Interviewer: What is the starting design, and how does it sit on its target?

Designer: It is an antibody Fv against a RapZ C-terminal domain-containing protein from Actinomycetes, possibly just one domain of it. All structures and binding effects here are computed, and none is measured.

Interviewer: So the target sequence is: MITIISFGYGHADPPAADAVYDLRPYRDPHIDPRLRHMTARDAEVQARVLATPGIEELIAAAVRDALAADRPTVIATGCTGGRHRAPVTAQTIATRLQDAGITVTLMHRDLDKPVIQR

And the starting Fv is: VH: EVQLVESGGGLVQPGGSLRLSCAASGFYFSIYVMNWVRQAPGKGLEWVSYISSYEGYIYYADSVKGRFTISRDNAKNSLYLQMNSLRAEDTAVYYCARPPLPGIIRPNDDNQNYWGQGTLVTVSS VL: DIVMTQSPLSLPVTPGEPASISCRSSQSLVRGDDINSLDWYLQKPGQSPQLLIYLASDRVSGVPDRFSGSGSGTDFTLKISRVEAEDVGVYYCMQGFEGSTFGQGTRLEIK

Co-folded model of the target and the binder:
């Protein structure tokens, strides 16, 4: 069983986890004003995040590591606001693990919180 | 054990072509971005090209753009550099390299950078 | 391409003493989250390059803690708190913000 928690560094410290995948090194969709008030629930945000150079490789590494785990594992994905990069990444990892027959609990800690000024 | 082994270097005349290969082993090649980097004799390092894991993003240094083509074959764990219209200033040792993936934080992380031994390309009349 | 300028280009050091290498970029390397796309490499004599520091300050696993990176925007520094004989080689900074560009290299030698 895998638990995946998305979060925003700007809201609180990272949750307790066995591994953290920090999305802040990857381009921030928040720069686009149209996406600023959208969230990971919106298909346009999902598409923009998944088209970001390097994110597919990070997701693939997280999935590979989770599939190799031999005990219950908690992983966390983080970005500044917890509304775009981290929850899209967490959902994509969860979907791939579920497709591989893994039981996944997915939680988005900060998805519904206010936009963080940058 | 992670290994990167370049091949295909040699002597070629200006205007000629060469194709470099890099054989990867000891890791899941298909999930990593890959680089070509070169070093002219007695000179510093020069980045040449970058390719994402699924060829979705490809970048070239201005000095090689339009003449060099990076590609990969994930089924064969191989990285390639097709070099056309070669010039004397392309003379260098060519390395393939695997950069680490940014943002992975866990105990005993082995997400490291690896380089091959390099293959020499000499462009001379 | 972004130009990377290192100083000094030659750095003789007495063993046990500190060393400092500067790197300046022609434009800011900061992404939207104050993350700087600046890496430091060491090429020891007769060897392929090895990565020491990425994202300006993150040490690669297995790199001794006497190596540290700092800086932001256009000005970056690599420090070695106590130089050892095994630290001899050429140090390169590299920007990963847009494409990649190496600095000219700094040759560290034991005097």
């Amino acid at each position: 069983m895998i638990t995946i928690i998305s979060f925003g560094y700007g809201h609180a410290d990272p949750p307790a986890a066995d591994a953290v995948y920090d999305l802040r090194p990857y381009r921030d969709p928040h720069i686009d004003p149209r996406l600023r008030h959208m969230t990971a629930r919106d298909a346009e945000v999902q598409a923009r995040v998944l088209a970001t150079p390097g994110i597919e490789e990070l997701i693939a590494a997280a999935v590979r590591d989770a599939l190799a785990a031999d005990r219950p594992t908690v992983i966390a994905t983080g970005c500044t606001g917890g509304r775009h990069r981290a929850p899209v990444t967490a959902q994509t990892i969860a979907t791939r693990l579920q497709d591989a027959g893994i039981t996944v609990t997915l939680m988005h800690r900060d998805l519904d919180k206010p936009v963080i000024q940058r | 054990e992670v290994q990167l082994v370049e091949s295909g270097g040699g002597l070629v005349q200006p205007g000629g072509s060469l194709r470099l290969s890099c054989a990867a082993s000891g890791f899941y090649f298909s999930i990593y971005v890959m680089n070509w980097v070169r070093q002219a004799p007695g000179k510093g390092l020069e980045w040449v090209s970058y390719i994402s894991s699924y060829e979705g993003y490809i970048y070239y240094a201005d000095s090689v753009k339009g003449r060099f083509t990076i590609s990969r074959d994930n089924a064969k764990n191989s990285l390639y550099l097709q070099m056309n219209s070669l010039r004397a200033e392309d003379t260098a040792v060519y390395y393939c390299a695997r950069p680490p993936l940014p943002g992975i934080i866990r105990p005993n992380d082995d997400n490291q950078n690896y380089w091959g031994q390099g293959t020499l390309v000499t462009v001379s009349s | 391409d972004i130009v990377m300028t290192q100083s000094p280009l030659s750095l003789p050091v007495t063993p046990g003493e500190p060393a400092s290498i500067s790197c300046r970029s022609s434009q800011s390397l900061v992404r939207g989250d104050d993350i700087n796309s600046l890496d430091w490499y060491l090429q020891k004599p007769g060897q392929s390059p090895q990565l020491l520091i990425y994202l300006a300050s993150d040490r690669v696993s297995g790199v001794p803690d006497r190596f540290s990176g700092s800086g932001s925007g256009t000005d970056f520094t690599l420090k070695i708190s106590r130089v050892e004989a095994e630290d001899v080689g050429v140090y390169y900074c590299m920007q990963g913000f847009e494409g990649s560009t190496f600095g000219q290299g700094t040759r560290l030698e034991i005097k």

Designer: Yes. Numbering is sequential along each chain. Antibody residues carry VH or VL, and all others belong to the target. CDR-H1 and CDR-H2 lie against the helix bearing Glu57 and Arg64. CDR-H3 reaches from that helix to a strand, making backbone hydrogen bonds with Val20 and Asp22. VL covers the loop around Arg24 and Pro25.

Interviewer: That design is our reference until a mutant improves on it. What happens with VH Ser53Tyr, Tyr54Pro and Ile104Phe?

Designer: They are predicted to destabilize the complex severely, leaving no reliable placement for the antibody. In the reference, VH Ser53 hydrogen-bonds to Glu57, VH Tyr54 rests on Glu56, and VH Ile104 fits against Tyr21 and Leu58. The aromatic rings may crowd these sites, or proline may distort CDR-H2, but the effects cannot be separated.

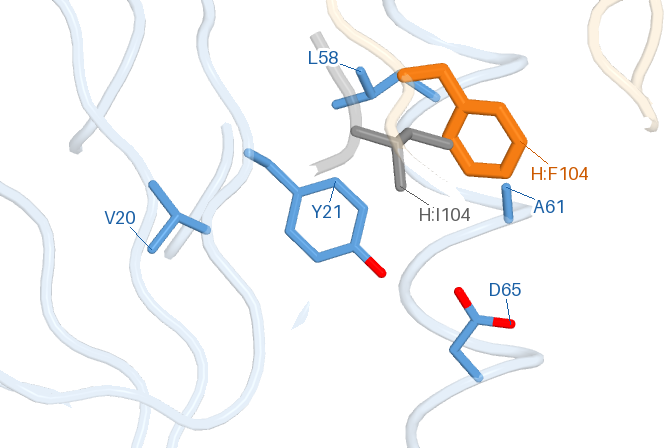
VH Ile104Phe near Tyr21 and Leu58, with the old side chain gray, the new one orange and target residues blue. Each close-up shows one of several predicted models, with close polar atoms joined by dashes; only those that persist from model to model count as bonds in the text.

Interviewer: How about VH Ser53Asn with Leu101Asp?

Designer: The pair is predicted to be very damaging, and again the antibody's position is uncertain. Both original residues touch Glu57. Aspartate would replace a hydrophobic neighbor of that glutamate with a like charge, a plausible cause, though asparagine could also upset the serine's hydrogen bonding.

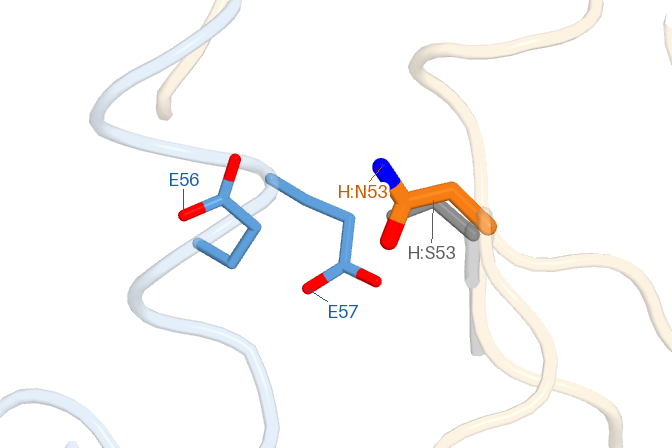
VH Ser53Asn laid onto the reference pose, beside Glu56 and Glu57.

Interviewer: And VH Tyr54Asn with Tyr57Leu, in CDR-H2?

Designer: The modelled interaction gets stronger, and this becomes the reference. VH Asn54 still rests on Glu56, while VH Leu57 keeps Pro53 but gives up the tyrosine's contact with Ala51. Elsewhere, VH Leu101 reaches Leu58, VH Tyr28 hydrogen-bonds to Arg64, and VL Arg31 moves from Arg27 to bond with the Pro25 backbone. Smaller side chains may let the whole Fv settle better.

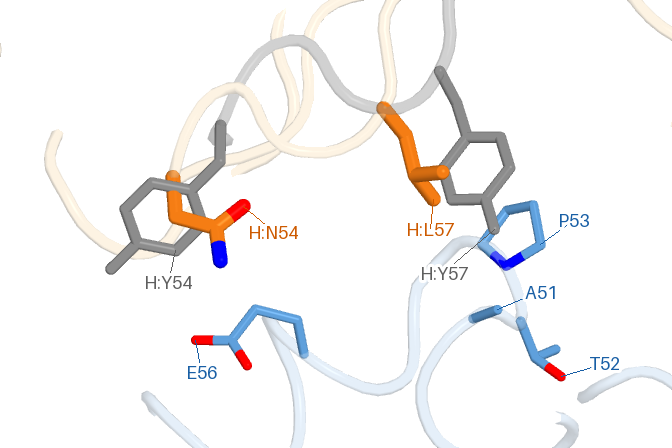
VH Tyr57Leu and Tyr54Asn with Ala51, Pro53 and Glu56.

Interviewer: What do VH Leu101Ile and VL Phe97Tyr do?

Designer: Together they are predicted to be advantageous, so both carry forward. VH Ile101 touches Glu57 and Leu58 just as leucine does. VL Phe97 lies against Arg27 and bonds to it through the backbone, whereas tyrosine keeps a hydrogen bond with less packing. VH Tyr28 loses its bond to Arg64. These contacts do not explain the gain.

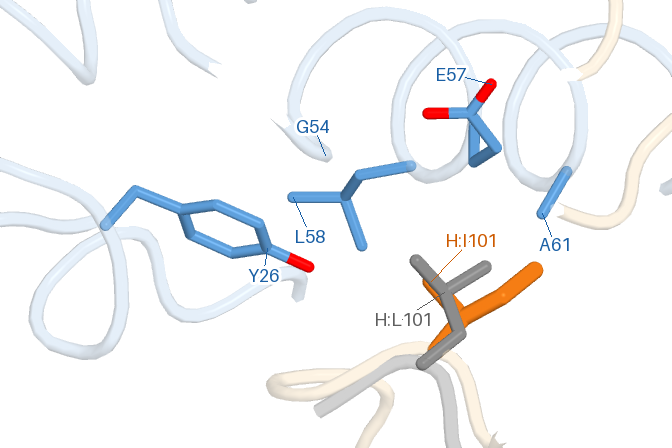
VH Leu101Ile near Glu57 and Leu58.

Interviewer: What about VL Val30Leu with Arg31Asp, in CDR-L1?

Designer: They are predicted to be harmless but no better, so the reference stays. VL position 30 has no lasting target contact either way. VL Asp31 trades the arginine's bond to the Pro25 backbone for a salt bridge with Arg27, and the exchange may simply balance out.

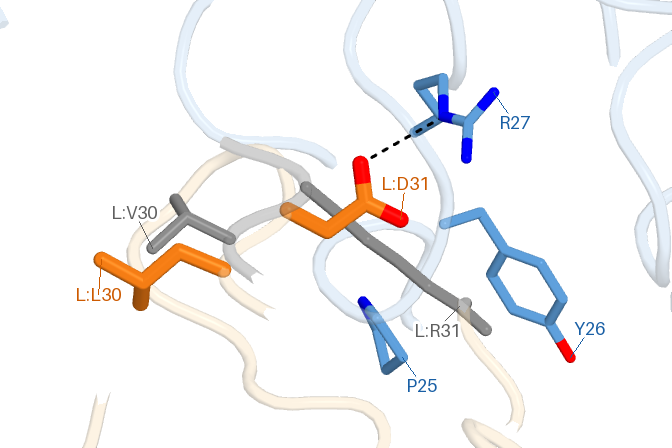
VL Arg31Asp and Val30Leu beside Pro25, Tyr26 and Arg27.

Interviewer: Take VH Tyr32Lys, Gly103Pro and Arg106Asn.

Designer: This mutant is expected to hurt badly, and no dependable binding position emerges. In the reference, VH Tyr32 only grazes Glu57, VH Arg106 forms a salt bridge with Asp65, and VH Gly103 pairs its backbone with Asp22. Proline lacks an amide hydrogen and restricts backbone shape, making it my main suspect, although it is not tested alone.

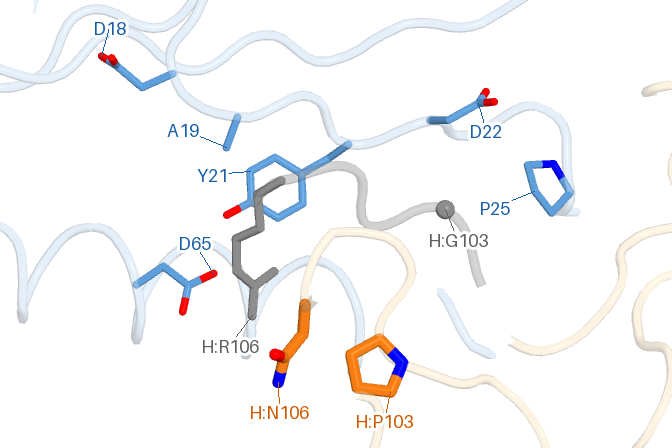
VH Arg106Asn and Gly103Pro laid onto the reference pose, near Asp22 and Asp65.

Interviewer: How do VH Ile105Trp and Arg106Phe fare in CDR-H3?

Designer: The modelled interaction gets weaker, and they are dropped. VH Trp105 loses both the packing and the backbone bond that isoleucine makes with Val20. VH Phe106 cannot form the Asp65 salt bridge and only brushes Ala19. Adjacent bulky rings may lift the loop off the strand.

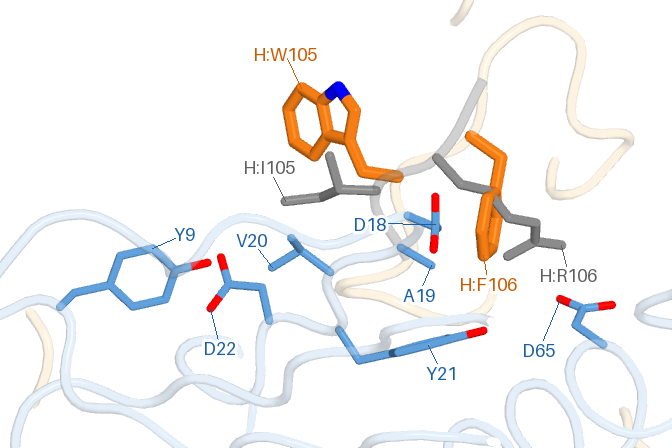
VH Arg106Phe and Ile105Trp near Ala19, Val20 and Asp65.

Interviewer: And VH Ser30Asp with VL Ser37Tyr?

Designer: They are predicted to be tolerated, without displacing the reference. Neither serine has a steady target contact. VH Asp30 gains a salt bridge with Arg64, and VL Tyr37 just reaches Pro25. An exposed salt bridge often adds little, because water already satisfies both charges.

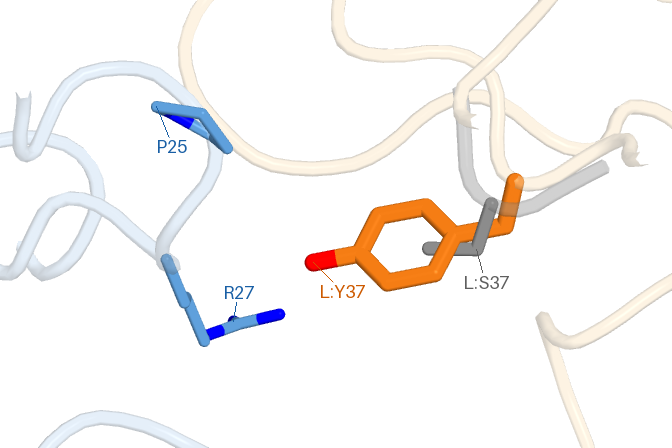
VL Ser37Tyr near Pro25 and Arg27.

Interviewer: What comes of VH Tyr32His and Ser52Lys with VL Ile35Tyr?

Designer: Predicted binding stays about level, so none is kept. VH His32 skims Arg64 instead of Glu57, and VH Lys52 turns a faint contact with Glu57 into a salt bridge. VL Tyr35 retains Pro25 and adds hydrogen bonds to Asp22 and Arg24. The cost of stripping water from these polar groups may offset the new bonds.

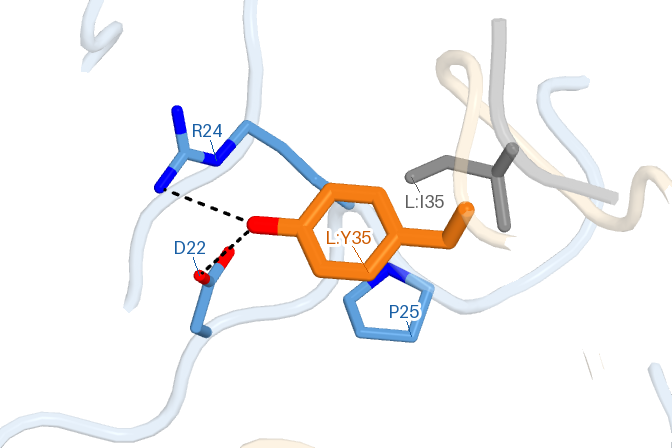
VL Ile35Tyr with Asp22, Arg24 and Pro25.

Interviewer: Now VH Val33Met and Pro100Lys, with VL Arg31Asp again?

Designer: This combination is predicted to stabilize the complex and becomes the reference. VH Met33 lies on Glu57 like valine, and VH position 100 stays clear of the target. VL Asp31 leaves Pro25, lies against Arg27 and the target's Ile31, and bonds to the Asp28 backbone. VH Tyr59 also meets Pro53, and VL Ile35 meets Arg24. Since the aspartate brings no gain in its earlier pairing, the VH changes may contribute, perhaps by reshaping the loops.

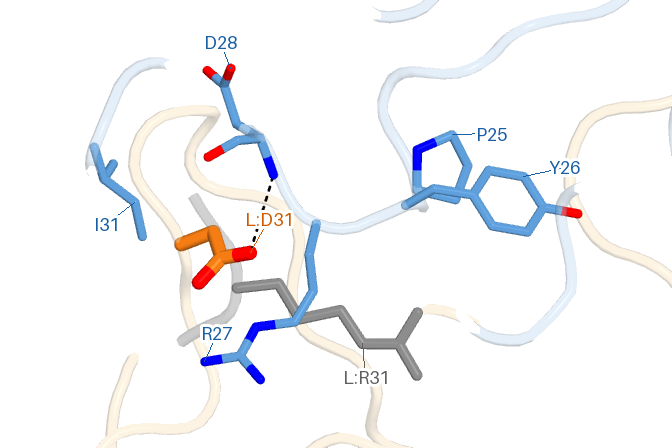
VL Arg31Asp with the target's Pro25, Arg27, Asp28 and Ile31.

Interviewer: What about VH Gly103Ser and Ile105Val with VL Leu55Gln?

Designer: They are predicted to be very harmful. The backbone bonds to Asp22 and Val20 both disappear, and VL Gln55 retains little of leucine's contact with Pro25. VH Ile101 also loses Leu58, and VH Ile104 loses Tyr21. CDR-H3 seems to slip as a whole, perhaps because it needs glycine's tiny size or unusual backbone freedom.

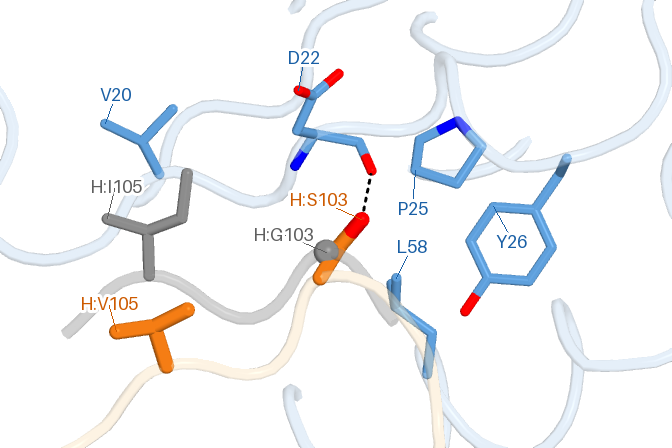
VH Gly103Ser and Ile105Val near Val20, Asp22 and Pro25.

Interviewer: And VH Ser30Asp with VL Asp31Ser and Ile35Phe?

Designer: They are expected neither to help nor to hurt, and the reference stands. VH Asp30 forms no salt bridge this time. VL Ser31 bonds to the Pro25 backbone instead of that of Asp28, while VL Phe35 covers Arg24 and Pro25 as isoleucine does. This edge appears adaptable.

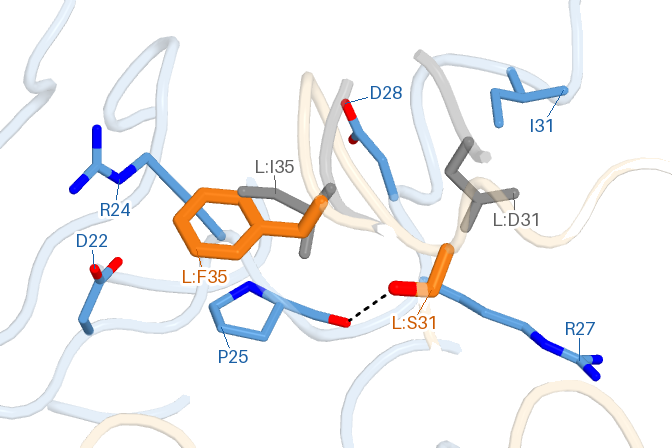
VL Asp31Ser and Ile35Phe near Arg24, Pro25 and Asp28.

Interviewer: How do VH Ile31Leu and VL Gly32Arg compare?

Designer: The modelled interaction is essentially unchanged, so they are left behind. VH Leu31 keeps Arg64 but loses Ala60 and Ala61. Where glycine hardly reaches the target, VL Arg32 forms a salt bridge with Asp28 and hydrogen bonds to His30 and the Ile116 backbone. It also approaches the positive Arg85, so gains and losses may cancel.

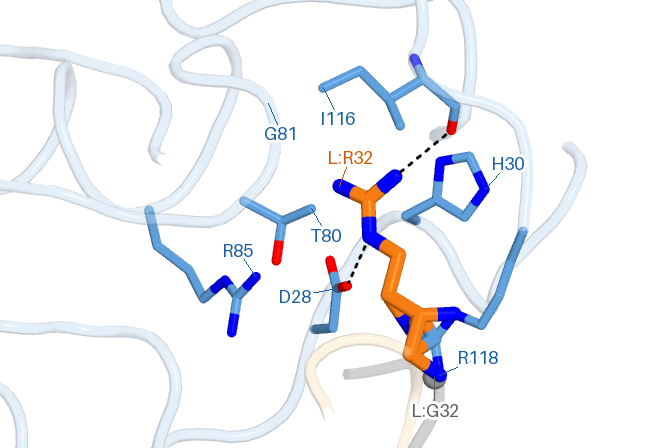
VL Gly32Arg among Asp28, His30, Arg85 and Ile116.

Interviewer: What happens with VL Asp31Gly and Ser37Thr?

Designer: Both together are predicted to be harmless, though not worth keeping. Glycine gives up the aspartate's packing and its bond to Asp28, and threonine grazes Pro25 just as serine does. The contacts of VL Asp31 therefore look dispensable.

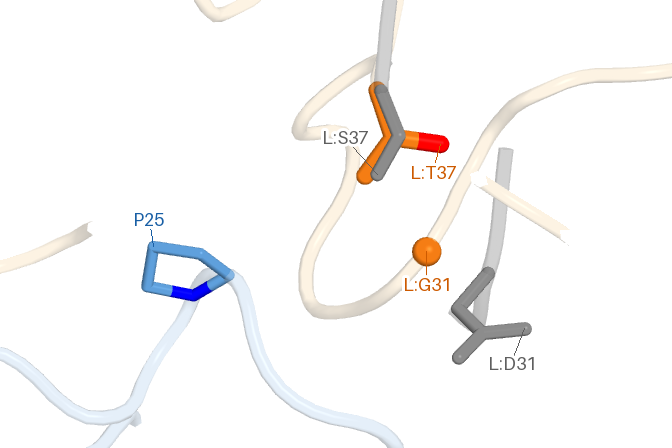
VL Asp31Gly and Ser37Thr near Pro25, with the reference laid onto the new pose.

Interviewer: And VH Tyr28Lys with Arg106Leu?

Designer: This mutant is predicted to be tolerated, with no gain, so the reference holds. VH Lys28 rests on Arg64 as tyrosine does. VH Leu106 keeps Ala19 and loses the Asp65 salt bridge, but also removes a positive charge near Arg64. Losing that bridge alone is thus unlikely to explain the earlier setbacks involving this position.

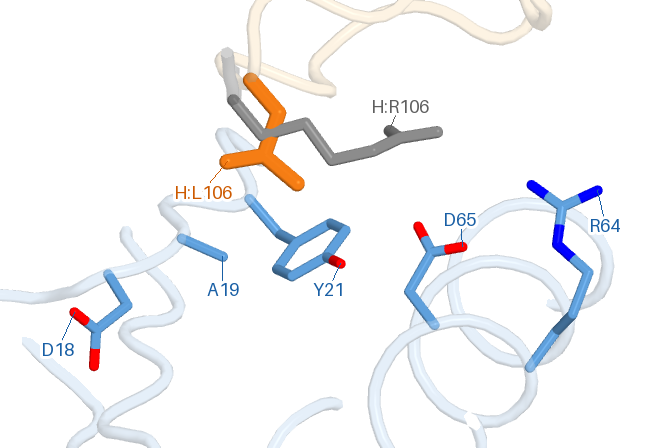
VH Arg106Leu near Ala19, Arg64 and Asp65.

Interviewer: What do VH Ser52Arg and Ser53Ile do?

Designer: They leave predicted stability much the same and are not adopted. VH Arg52 reaches Pro53 and forms a salt bridge with Glu57, which serine only brushes. VH Ile53 loses the side-chain bond to Glu57 but keeps the backbone one and touches Glu56. Meanwhile VH Met33 loses Glu57, and VH Leu57 and Tyr59 lose Pro53. New contacts seem merely to replace old ones.

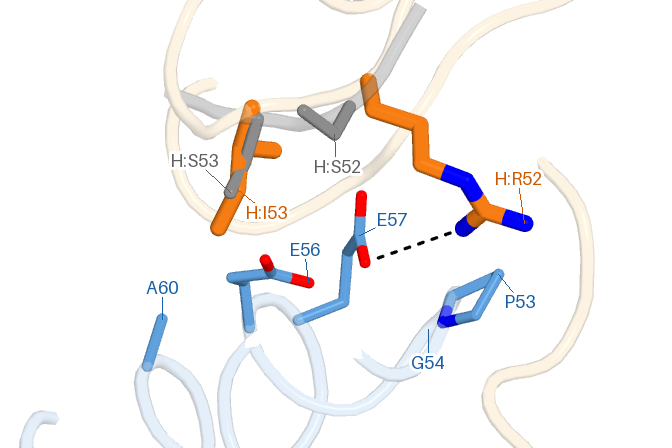
VH Ser53Ile and Ser52Arg with Pro53, Glu56 and Glu57.

Interviewer: How about VH Ile31Val with Ile105Tyr?

Designer: Their predicted effect is neutral, and the reference remains. VH Val31 keeps Ala60 and Ala61 but falls short of Arg64. VH Tyr105 preserves the packing and backbone bond with Val20 and also touches Asp22. A ring can apparently fit here, provided the backbone pairing survives.

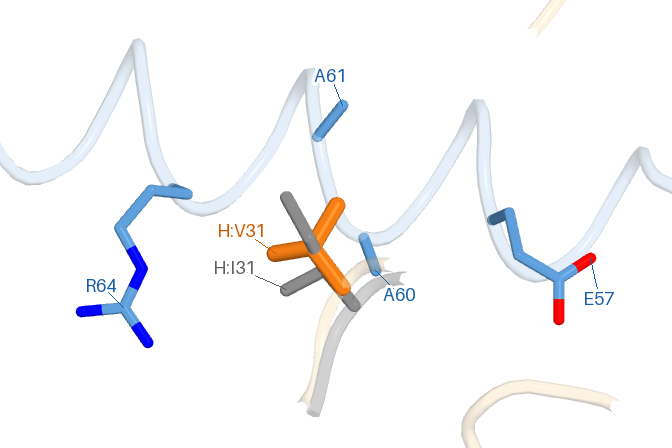
VH Ile31Val near Ala60, Ala61 and Arg64.

Interviewer: Which design is best overall?

Designer: The one with VH Val33Met, Tyr54Asn, Tyr57Leu, Pro100Lys and Leu101Ile, plus VL Arg31Asp and Phe97Tyr. It is predicted to bind far more strongly than the start, with a confidently modelled interface.

Its sequence is: VH: EVQLVESGGGLVQPGGSLRLSCAASGFYFSIYMMNWVRQAPGKGLEWVSYISSNEGLIYYADSVKGRFTISRDNAKNSLYLQMNSLRAEDTAVYYCARPKIPGIIRPNDDNQNYWGQGTLVTVSS VL: DIVMTQSPLSLPVTPGEPASISCRSSQSLVDGDDINSLDWYLQKPGQSPQLLIYLASDRVSGVPDRFSGSGSGTDFTLKISRVEAEDVGVYYCMQGYEGSTFGQGTRLEIK

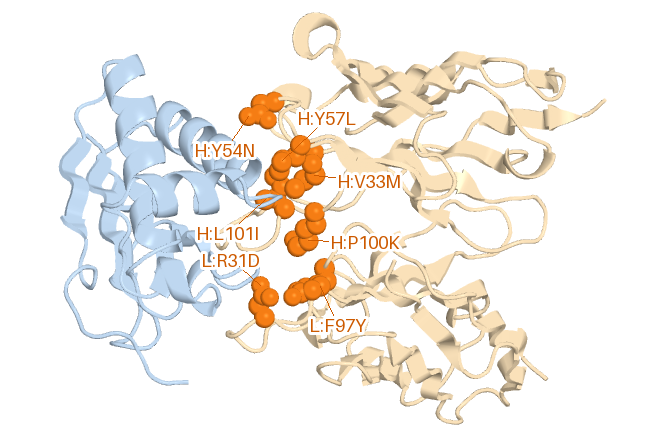
The final complex, with the target pale blue, the antibody pale orange and side chains that differ from the start as orange spheres.

Interviewer: So what does this target want from a binder?

Designer: Above all, the predictions favor a CDR-H3 whose backbone pairs with Val20 and Asp22. That means glycine at VH 103 and a residue at VH 105 that preserves the pairing, such as isoleucine or tyrosine. Aliphatic side chains at VH 101 and 104 suit the patch around Leu58 and Tyr21.

Along the helix, they favor an aliphatic residue at VH 31, a backbone bond from VH 53 to Glu57, and the smaller pair of VH Asn54 and Leu57. On the VL side, the best design has hydrophobic residues at 35 and 55 over Pro25, tyrosine at 97 against Arg27, and aspartate at 33 facing Arg85 and Arg118. VL 31 and VH 106 allow more freedom.

The predictions argue against replacing VH Gly103, putting bulky rings at both VH 105 and 106, or placing an acid at VH 101 or proline at VH 54, though each appears only alongside other changes. Extra salt bridges at the rim bring no clear predicted benefit.